# Side-chain changes in a minibinder against Flavobacterium OsmC

The binder covers a surface of the osmotically inducible protein OsmC, from Flavobacterium, where a run of β-strands meets a helix. The strands present a largely nonpolar patch bordered by charged residues, and the helix carries a mixture of polar and hydrophobic side chains. The binder is a 74-residue miniprotein that reaches this surface with several strands and a loop near its N-terminus.

Target sequence: MKTSQEYQVDLECQLNGTAKVSAVIFNNDIEVSSYSCLKNLDENAWSAEHLFLAAVESSYMTAFFNTAKHKGIKFKKFKSSARAAILLSDEFSEITDIVLRPMAVIEESKMINKTLKIFSICKEHCLVLKALNVRLHIFPSVSLE

Starting design: MKIEAIPDPLNPAANEIFDADAELYTLPDGTRVARLTLRNKDGTIKVEAQAFDDEYFSVQIGNTPYLIPASKLE

The predicted pose of the binder on its target:
């Protein structure tokens, strides 16, 4: 049997103040930037582009955690950085490429190849990336503790 | 053979070019691996690269991850 799940976020921007994204199930809002809301530079506001990269990062991490659990692969730490290439023109802008640099810290050198394989598997199982028409580049690393 | 190791697809000037010897083999789980001897003017490096997808092998040189086009190794 097929089931569906729904996710909802809401945005409110006061033209003299801040823009915030919220969801009913969360206690905290995300402060986001808006051209109409910026009287002074807001150093704590997330751009749409940064929110997009954060979603990619979170989705890839979740795929990694789930895949590692299924395969019984243990790791001590996970971290990642992400960059996006944007094609700009007078008529539109488009994100064309995403570069991810995920890193896992593990204890045993014999597990390096298996851990690297998880990064490859996660490229195909990232929920957010399946919804996008972008070229994804993964530059994985594994280090030993 | 000559290979081009890519550390950043958005900055081709950072690519490193090596003369390489490669020994290819397959792990029991089907993962393709290349044992590489990489040579340039700075010296010789021995590393293992692992097939990441159909297009690339991944390899770590020092602390930096690189991609190598699979078509260059296979």
């Amino acid at each position: 049997m097929k089931t569906s799940q729904e996710y909802q976020v809401d945005l409110e921007c006061q033209l003299n103040g801040t823009a915030k994204v919220s969801a009913v199930i969360f206690n905290n809002d995300i402060e986001v930037s808006s051209y109409s809301c910026l009287k002074n530079l807001d150093e704590n506001a997330w751009s749409a582009e940064h929110l997009f990269l954060a979603a990619v990062e979170s989705s890839y991490m979740t795929a990694f955690f789930n895949t590692a659990k299924h395969k019984g692969i243990k790791f001590k730490k996970f971290k990642s950085s992400a960059r996006a290439a944007i094609l700009l023109s007078d008529e539109f802008s488009e994100i064309t490429d995403i570069v991810l640099r995920p890193m896992a810290v593990i204890e045993e050198s014999k597990m390096i190849n298996k851990t690297l394989k998880i990064f490859s598997i996660c490229k195909e199982h990232c929920l957010v990336l399946k919804a996008l028409n972008v070229r994804l580049h993964i530059f994985p690393s594994v280090s030993l503790e | 053979m000559k290979i081009e190791a890519i550390p950043d697809p958005l900055n081709p000037a950072a690519n490193e070019i090596f003369d390489a010897d490669a020994e290819l083999y397959t792990l029991p789980d089907g993962t393709r691996v290349a044992r590489l001897t990489l040579r340039n003017k700075d010296g010789t490096i021995k590393v293992e690269a692992q097939a990441f997808d159909d297009e690339y092998f991944s390899v770590q040189i020092g602390n930096t991850p690189y991609l190598i086009p699979a078509s260059k190794l296979e």

In the starting design, the binder's loop from Pro7 to Leu10 lies across the target's strands. Binder residues Leu27, Gln50, Phe52 and Asp53 face the helix, while Ser58, Gln60, Pro65 and Leu67 meet the target segment from Phe139 to Val142. All structures and binding outcomes here are computational predictions, and none has been measured. Each trial is compared with its parent, the best design up to that point.

## Trial 1: L67K

Leu67, on the binder's sixth strand, rests against target Phe139 and is changed to lysine. The variant is expected to be a much weaker binder, and the parent stays. No reliable bound arrangement emerges. In this parent, a flexible, charged side chain may cover the aromatic ring less well than leucine does.

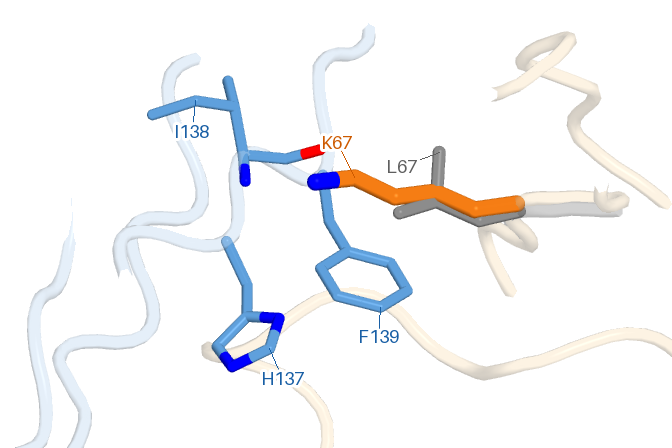
L67K laid onto the parent's pose, with the old side chain in gray, the new one in orange and target His137, Ile138 and Phe139 in blue. These views use one predicted model apiece and draw its polar contacts as dashes; the text counts only contacts that most of the models share.

## Trial 2: D8P

Proline replaces Asp8, a binder loop residue that forms a salt bridge with target Arg83. The modelled interaction gets much weaker, and the change is dropped. The variant cannot be placed on the target with confidence. Proline removes the negative charge and restricts the backbone, either of which could unsettle the loop.

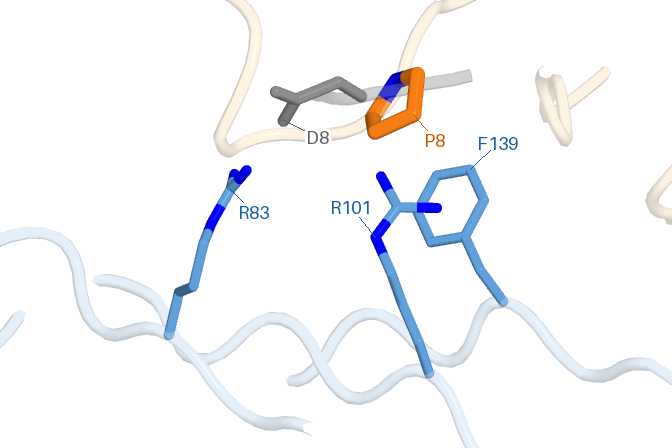
D8P laid onto the parent's pose, with target Arg83, Arg101 and Phe139.

## Trial 3: P9M

Binder Pro9 nestles among target Val99, His137 and Phe139, and here becomes methionine. By the score, the variant is far inferior, so proline stays. The new contacts are uncertain. Methionine is also nonpolar, which suggests that the site depends on proline's compact shape or its hold on the loop backbone.

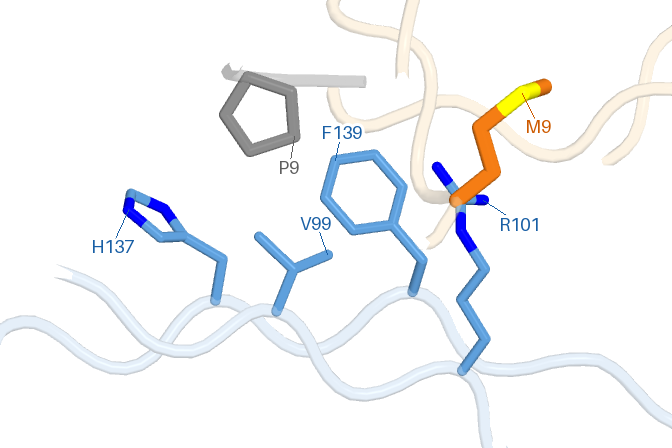
P9M overlaid on the parent's pose, with target Val99, Arg101, His137 and Phe139.

## Trial 4: D53G

Asp53, on the binder's fourth strand, pairs with Lys123 of the target helix and is changed to glycine. This is expected to reduce affinity and is not kept. The prediction settles on no clear binding mode. Loss of the salt bridge is a plausible cause, and glycine may also loosen the strand.

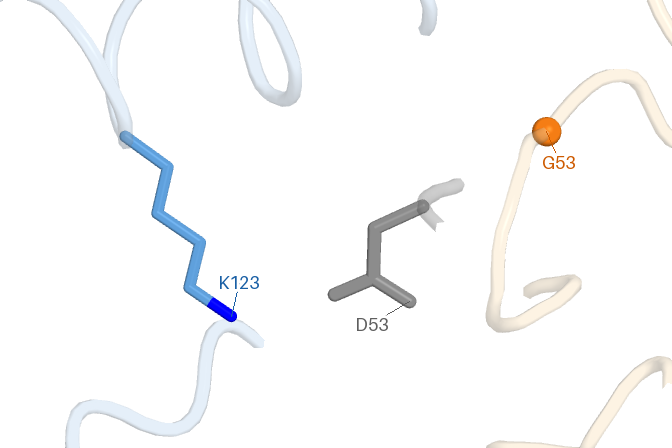
D53G laid onto the parent's pose, beside target Lys123.

## Trial 5: D8N

Binder Asp8, the partner of target Arg83, becomes asparagine. The result is expected to be a much weaker binder, and aspartate remains. Its position on the target is unresolved. Asparagine has nearly the same size and shape, so the missing negative charge, shared with D8P, is the simplest explanation.

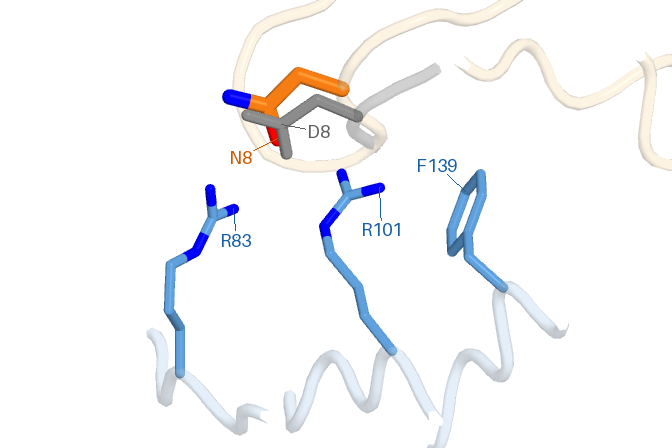
D8N overlaid on the parent's pose, with target Arg83, Arg101 and Phe139.

## Trial 6: L10H

Histidine replaces binder Leu10, which lies against Ala85, Asp97 and Val99 on the target's strands. The modelled interaction becomes far weaker, and the parent stands. No dependable complex is predicted. A flat, polar ring probably fits poorly where leucine meets the small aliphatic side chains of the target.

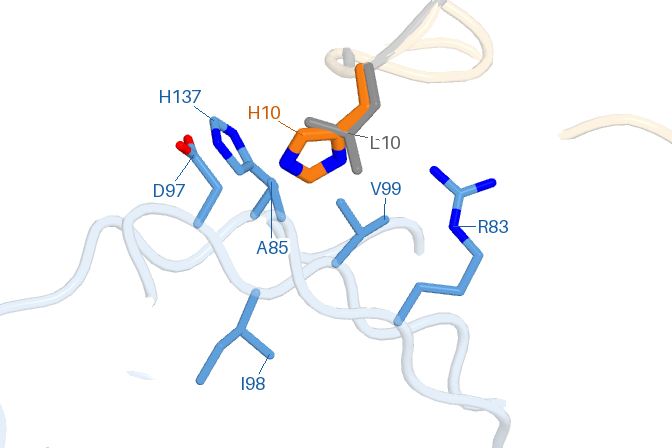
L10H laid onto the parent's pose, with target residues including Ala85, Asp97 and Val99.

## Trial 7: D29E

Asp29 sits in a binder loop without a persistent target contact and is lengthened to glutamate. The variant is inferior by the score and is set aside. Its placement is uncertain, and the contacts do not explain why such a conservative change matters.

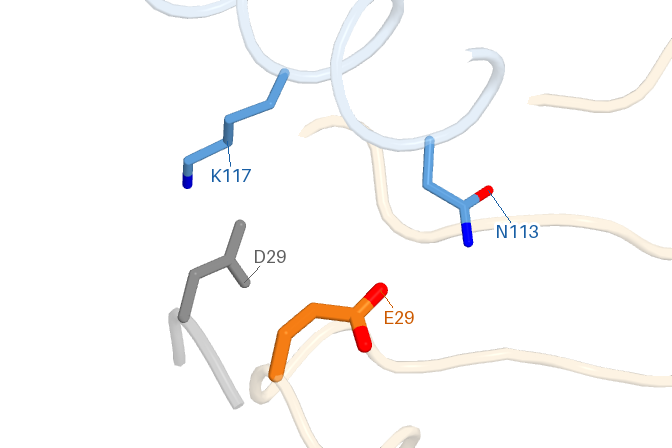
D29E, with target Asn113 and Lys117.

## Trial 8: L10A, Q50E, Q60I and P65Y

Binder Leu10, which touches target Ala85, Asp97 and Val99, becomes alanine. Gln50, which hydrogen-bonds to the backbone of target Asn113 and also meets Leu116, becomes glutamate. Gln60, which lies against target Ser141 and bonds to the backbone of Val142, becomes isoleucine. Pro65, on target Phe139, becomes tyrosine.

Together these changes are expected to reduce affinity greatly, and none is kept. The model offers no trustworthy contacts. A smaller side chain at position 10 and the loss of both glutamine amides could all contribute, but no single change can be blamed.

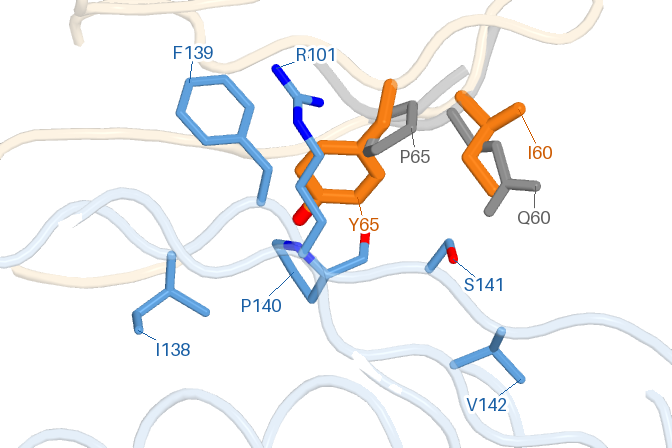
P65Y and Q60I laid onto the parent's pose, with target Arg101 and Ile138 through Val142.

## Trial 9: K46D

Lys46, on the binder's fourth strand, has no regular contact with the target, and aspartate reverses its charge. The variant is expected to be a stronger binder and becomes the parent. Asp46 makes no lasting contact either, but binder Gln50 gains another hydrogen bond to target Asn113. The effect appears indirect, perhaps because a more negative binder suits the lysine-rich target helix.

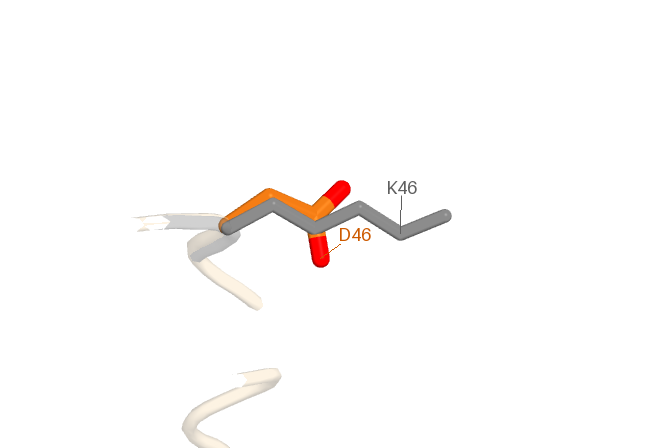
K46D, with no target residue close enough to be drawn.

## Trial 10: P9Y

Tyrosine takes the place of binder Pro9 among target Val99, His137 and Phe139. A large reduction in affinity is expected, so the K46D parent is retained. The variant finds no well-defined position. As with methionine, a larger side chain may crowd the site while the loop loses proline's rigidity.

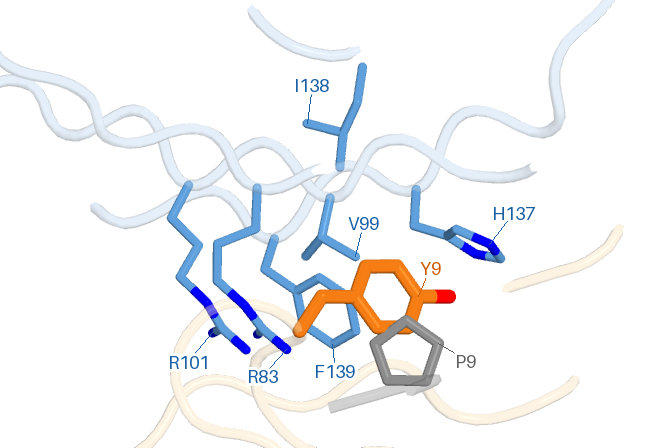
P9Y overlaid on the parent's pose, with target residues including Val99, His137 and Phe139.

## Trial 11: D8I, P9S, F52W and L67H

In the binder loop, isoleucine replaces Asp8, paired with target Arg83, and serine replaces Pro9, set against target Val99, His137 and Phe139. Tryptophan replaces binder Phe52, which in this parent touches target Phe119, Ser120, Lys123, Ile138 and Pro140 and makes a backbone hydrogen bond to Ser120. Histidine replaces binder Leu67 on target Phe139.

The combination is far inferior by the score and is discarded. Its bound geometry is unresolved. Earlier results at positions 8 and 9 suggest that the loop changes could suffice to explain this, leaving the effects of F52W and L67H unknown.

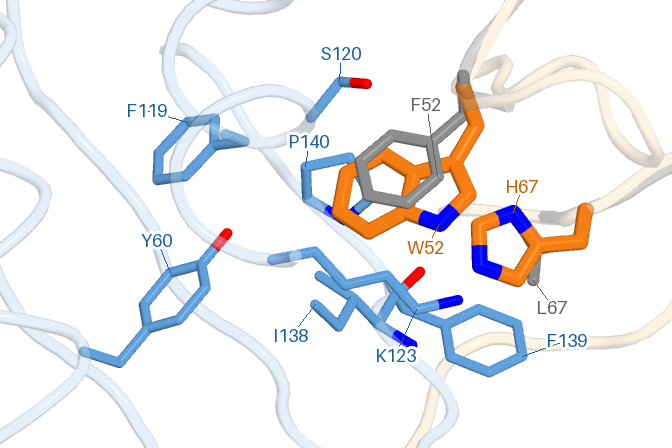
F52W and L67H laid onto the parent's pose, with target residues including Phe119, Ser120, Lys123 and Ile138 through Pro140.

## Trial 12: L10M

Binder Leu10, against target Ala85, Asp97 and Val99, is changed to methionine. The modelled interaction gets much weaker, and leucine stays. No contacts can be assigned reliably. Hydrophobicity alone seems insufficient here, and leucine's branched shape may fit the surface better than a long, flexible chain.

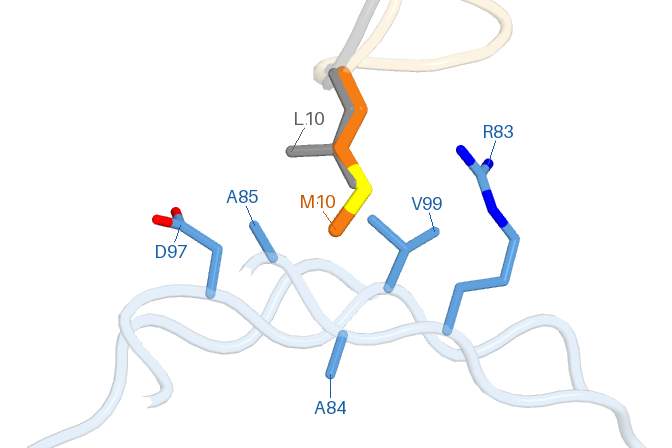
L10M, with target Arg83, Ala84, Ala85, Asp97 and Val99.

## Trial 13: P7V

Valine replaces binder Pro7, whose backbone hydrogen-bonds to target Arg101. The change is expected to enhance affinity and joins K46D in the parent. Val7 keeps the backbone bond, and neighbouring binder Ile6 now rests on target Phe139. Releasing the proline constraint may let the end of the first strand settle closer to the target.

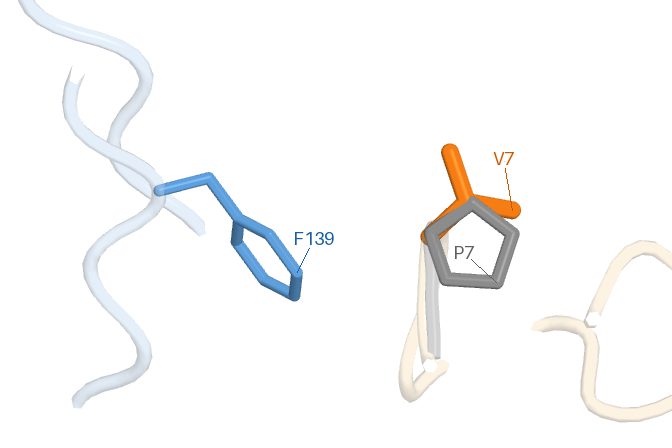
P7V, with target Phe139.

## Trial 14: K2R, T31I, S58V and L67K

Binder Lys2, on the first strand and without a consistent target contact, becomes arginine. Thr31, on the third strand, only grazes target Lys117 and becomes isoleucine. Ser58, on the fifth strand against target Pro140, becomes valine. Leu67, on target Phe139, again becomes lysine.

This variant is superior by the score, and all four changes pass into the parent. Arg2 still has no regular partner, Ile31 lies against target Asn113 and Lys114, and Val58 keeps the contact with target Pro140. Lys67 runs along target Phe139 and hydrogen-bonds to the backbone of Ile138. Elsewhere, binder Glu48 gains a hydrogen bond to target Asn113, and binder Pro65 reaches target Ser141.

Added nonpolar packing at positions 31 and 58 may help, although the credit cannot be divided. L67K alone was far inferior in the starting design, so its effect probably depends on the surrounding sequence, or the accompanying changes outweigh its cost.

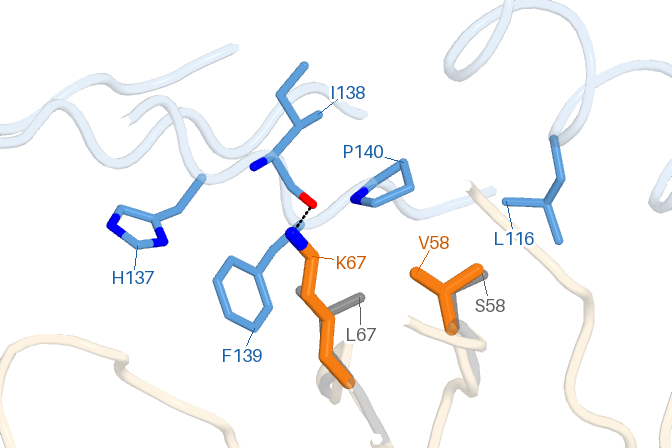
L67K and S58V, with target Leu116 and His137 through Pro140.

## Trial 15: L10H

Histidine is tried at binder position 10 in the new parent, where leucine still meets target Ala85, Asp97 and Val99. A much weaker binder is expected, and the change is dropped. Once more the complex is poorly defined. The gains elsewhere apparently do not relieve the need for leucine's fit.

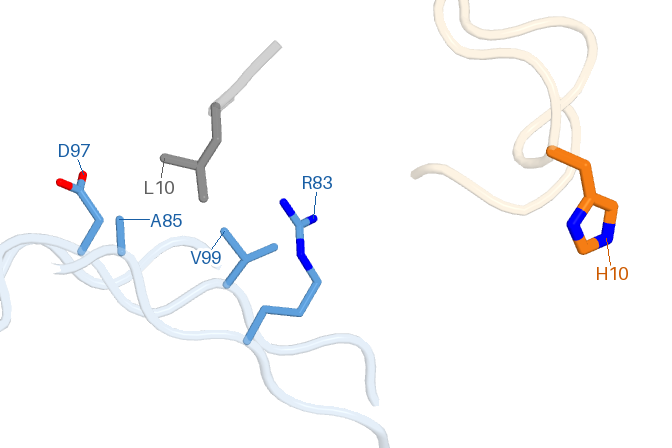
L10H laid onto the parent's pose, with target Arg83, Ala85, Asp97 and Val99.

## Trial 16: I31H

Binder Ile31, against Asn113 and Lys114 of the target helix, becomes histidine. The modelled interaction is far weaker, and isoleucine is retained. His31 touches target Asn113 but no longer Lys114. Target Asn113 also loses its contact with binder Leu27, its hydrogen bond with Glu48 and its backbone bond with Gln50, while binder Pro65 gains a contact with target Pro140. The rigid ring probably shifts the binder at this end of the helix and disturbs its neighbours.

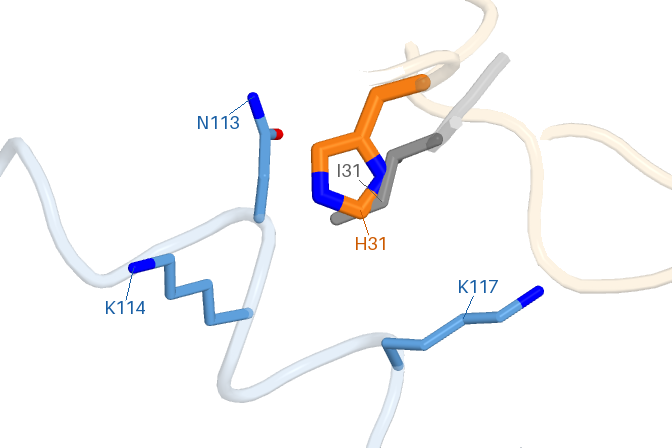
I31H, with target Asn113, Lys114 and Lys117.

## Trial 17: E48T

Glu48, on the binder's fourth strand, hydrogen-bonds to target Asn113 and is changed to threonine. This is expected to reduce affinity, so the parent stands. Thr48 has no sustained contact with the target, most likely because it is too short to reach the asparagine.

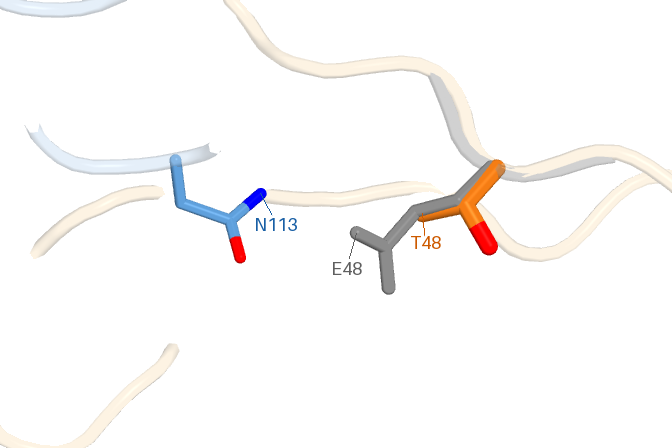
E48T, with target Asn113.

## The final design: K2R, P7V, T31I, K46D, S58V and L67K

The best design is the one from trial 14. It is expected to be a much stronger binder than the starting design, and its interface is predicted with confidence.

Final sequence: MRIEAIVDPLNPAANEIFDADAELYTLPDGIRVARLTLRNKDGTIDVEAQAFDDEYFVVQIGNTPYKIPASKLE

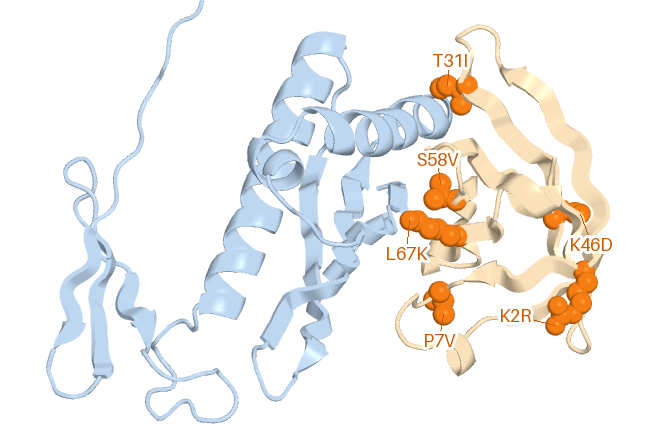
The whole final complex, with the target in pale blue, the binder in pale orange and the side chains that differ from the start as orange spheres.

## What this surface wants from a binder

On the target's strands, the predictions favor a closely fitted binder loop: an acidic residue at position 8 for target Arg83, proline at 9 among target Val99, His137 and Phe139, and leucine at 10 over target Ala85 and Val99. Position 7 bonds through its backbone, and valine is preferred to proline there.

Along the helix, they favor surrounding target Asn113 with aliphatic side chains at binder positions 27 and 31 and long hydrogen-bonding ones at 48 and 50, with aspartate at 53 for target Lys123. Aspartate is also preferred to lysine at binder position 46, outside the direct interface. Binder Phe52 spans the helix and the adjacent strand, though it was never changed alone.

From target Ile138 to Val142, the favored design combines nonpolar contacts from binder Ile6, Val58 and Pro65 with hydrogen bonds from Gln60 and Lys67 to the target backbone. Lysine at 67 is supported only in combination with other changes.

The predictions argue against removing the charge at binder position 8 or 53, enlarging Pro9, replacing Leu10 even with methionine, placing histidine at 31, or shortening Glu48 to threonine.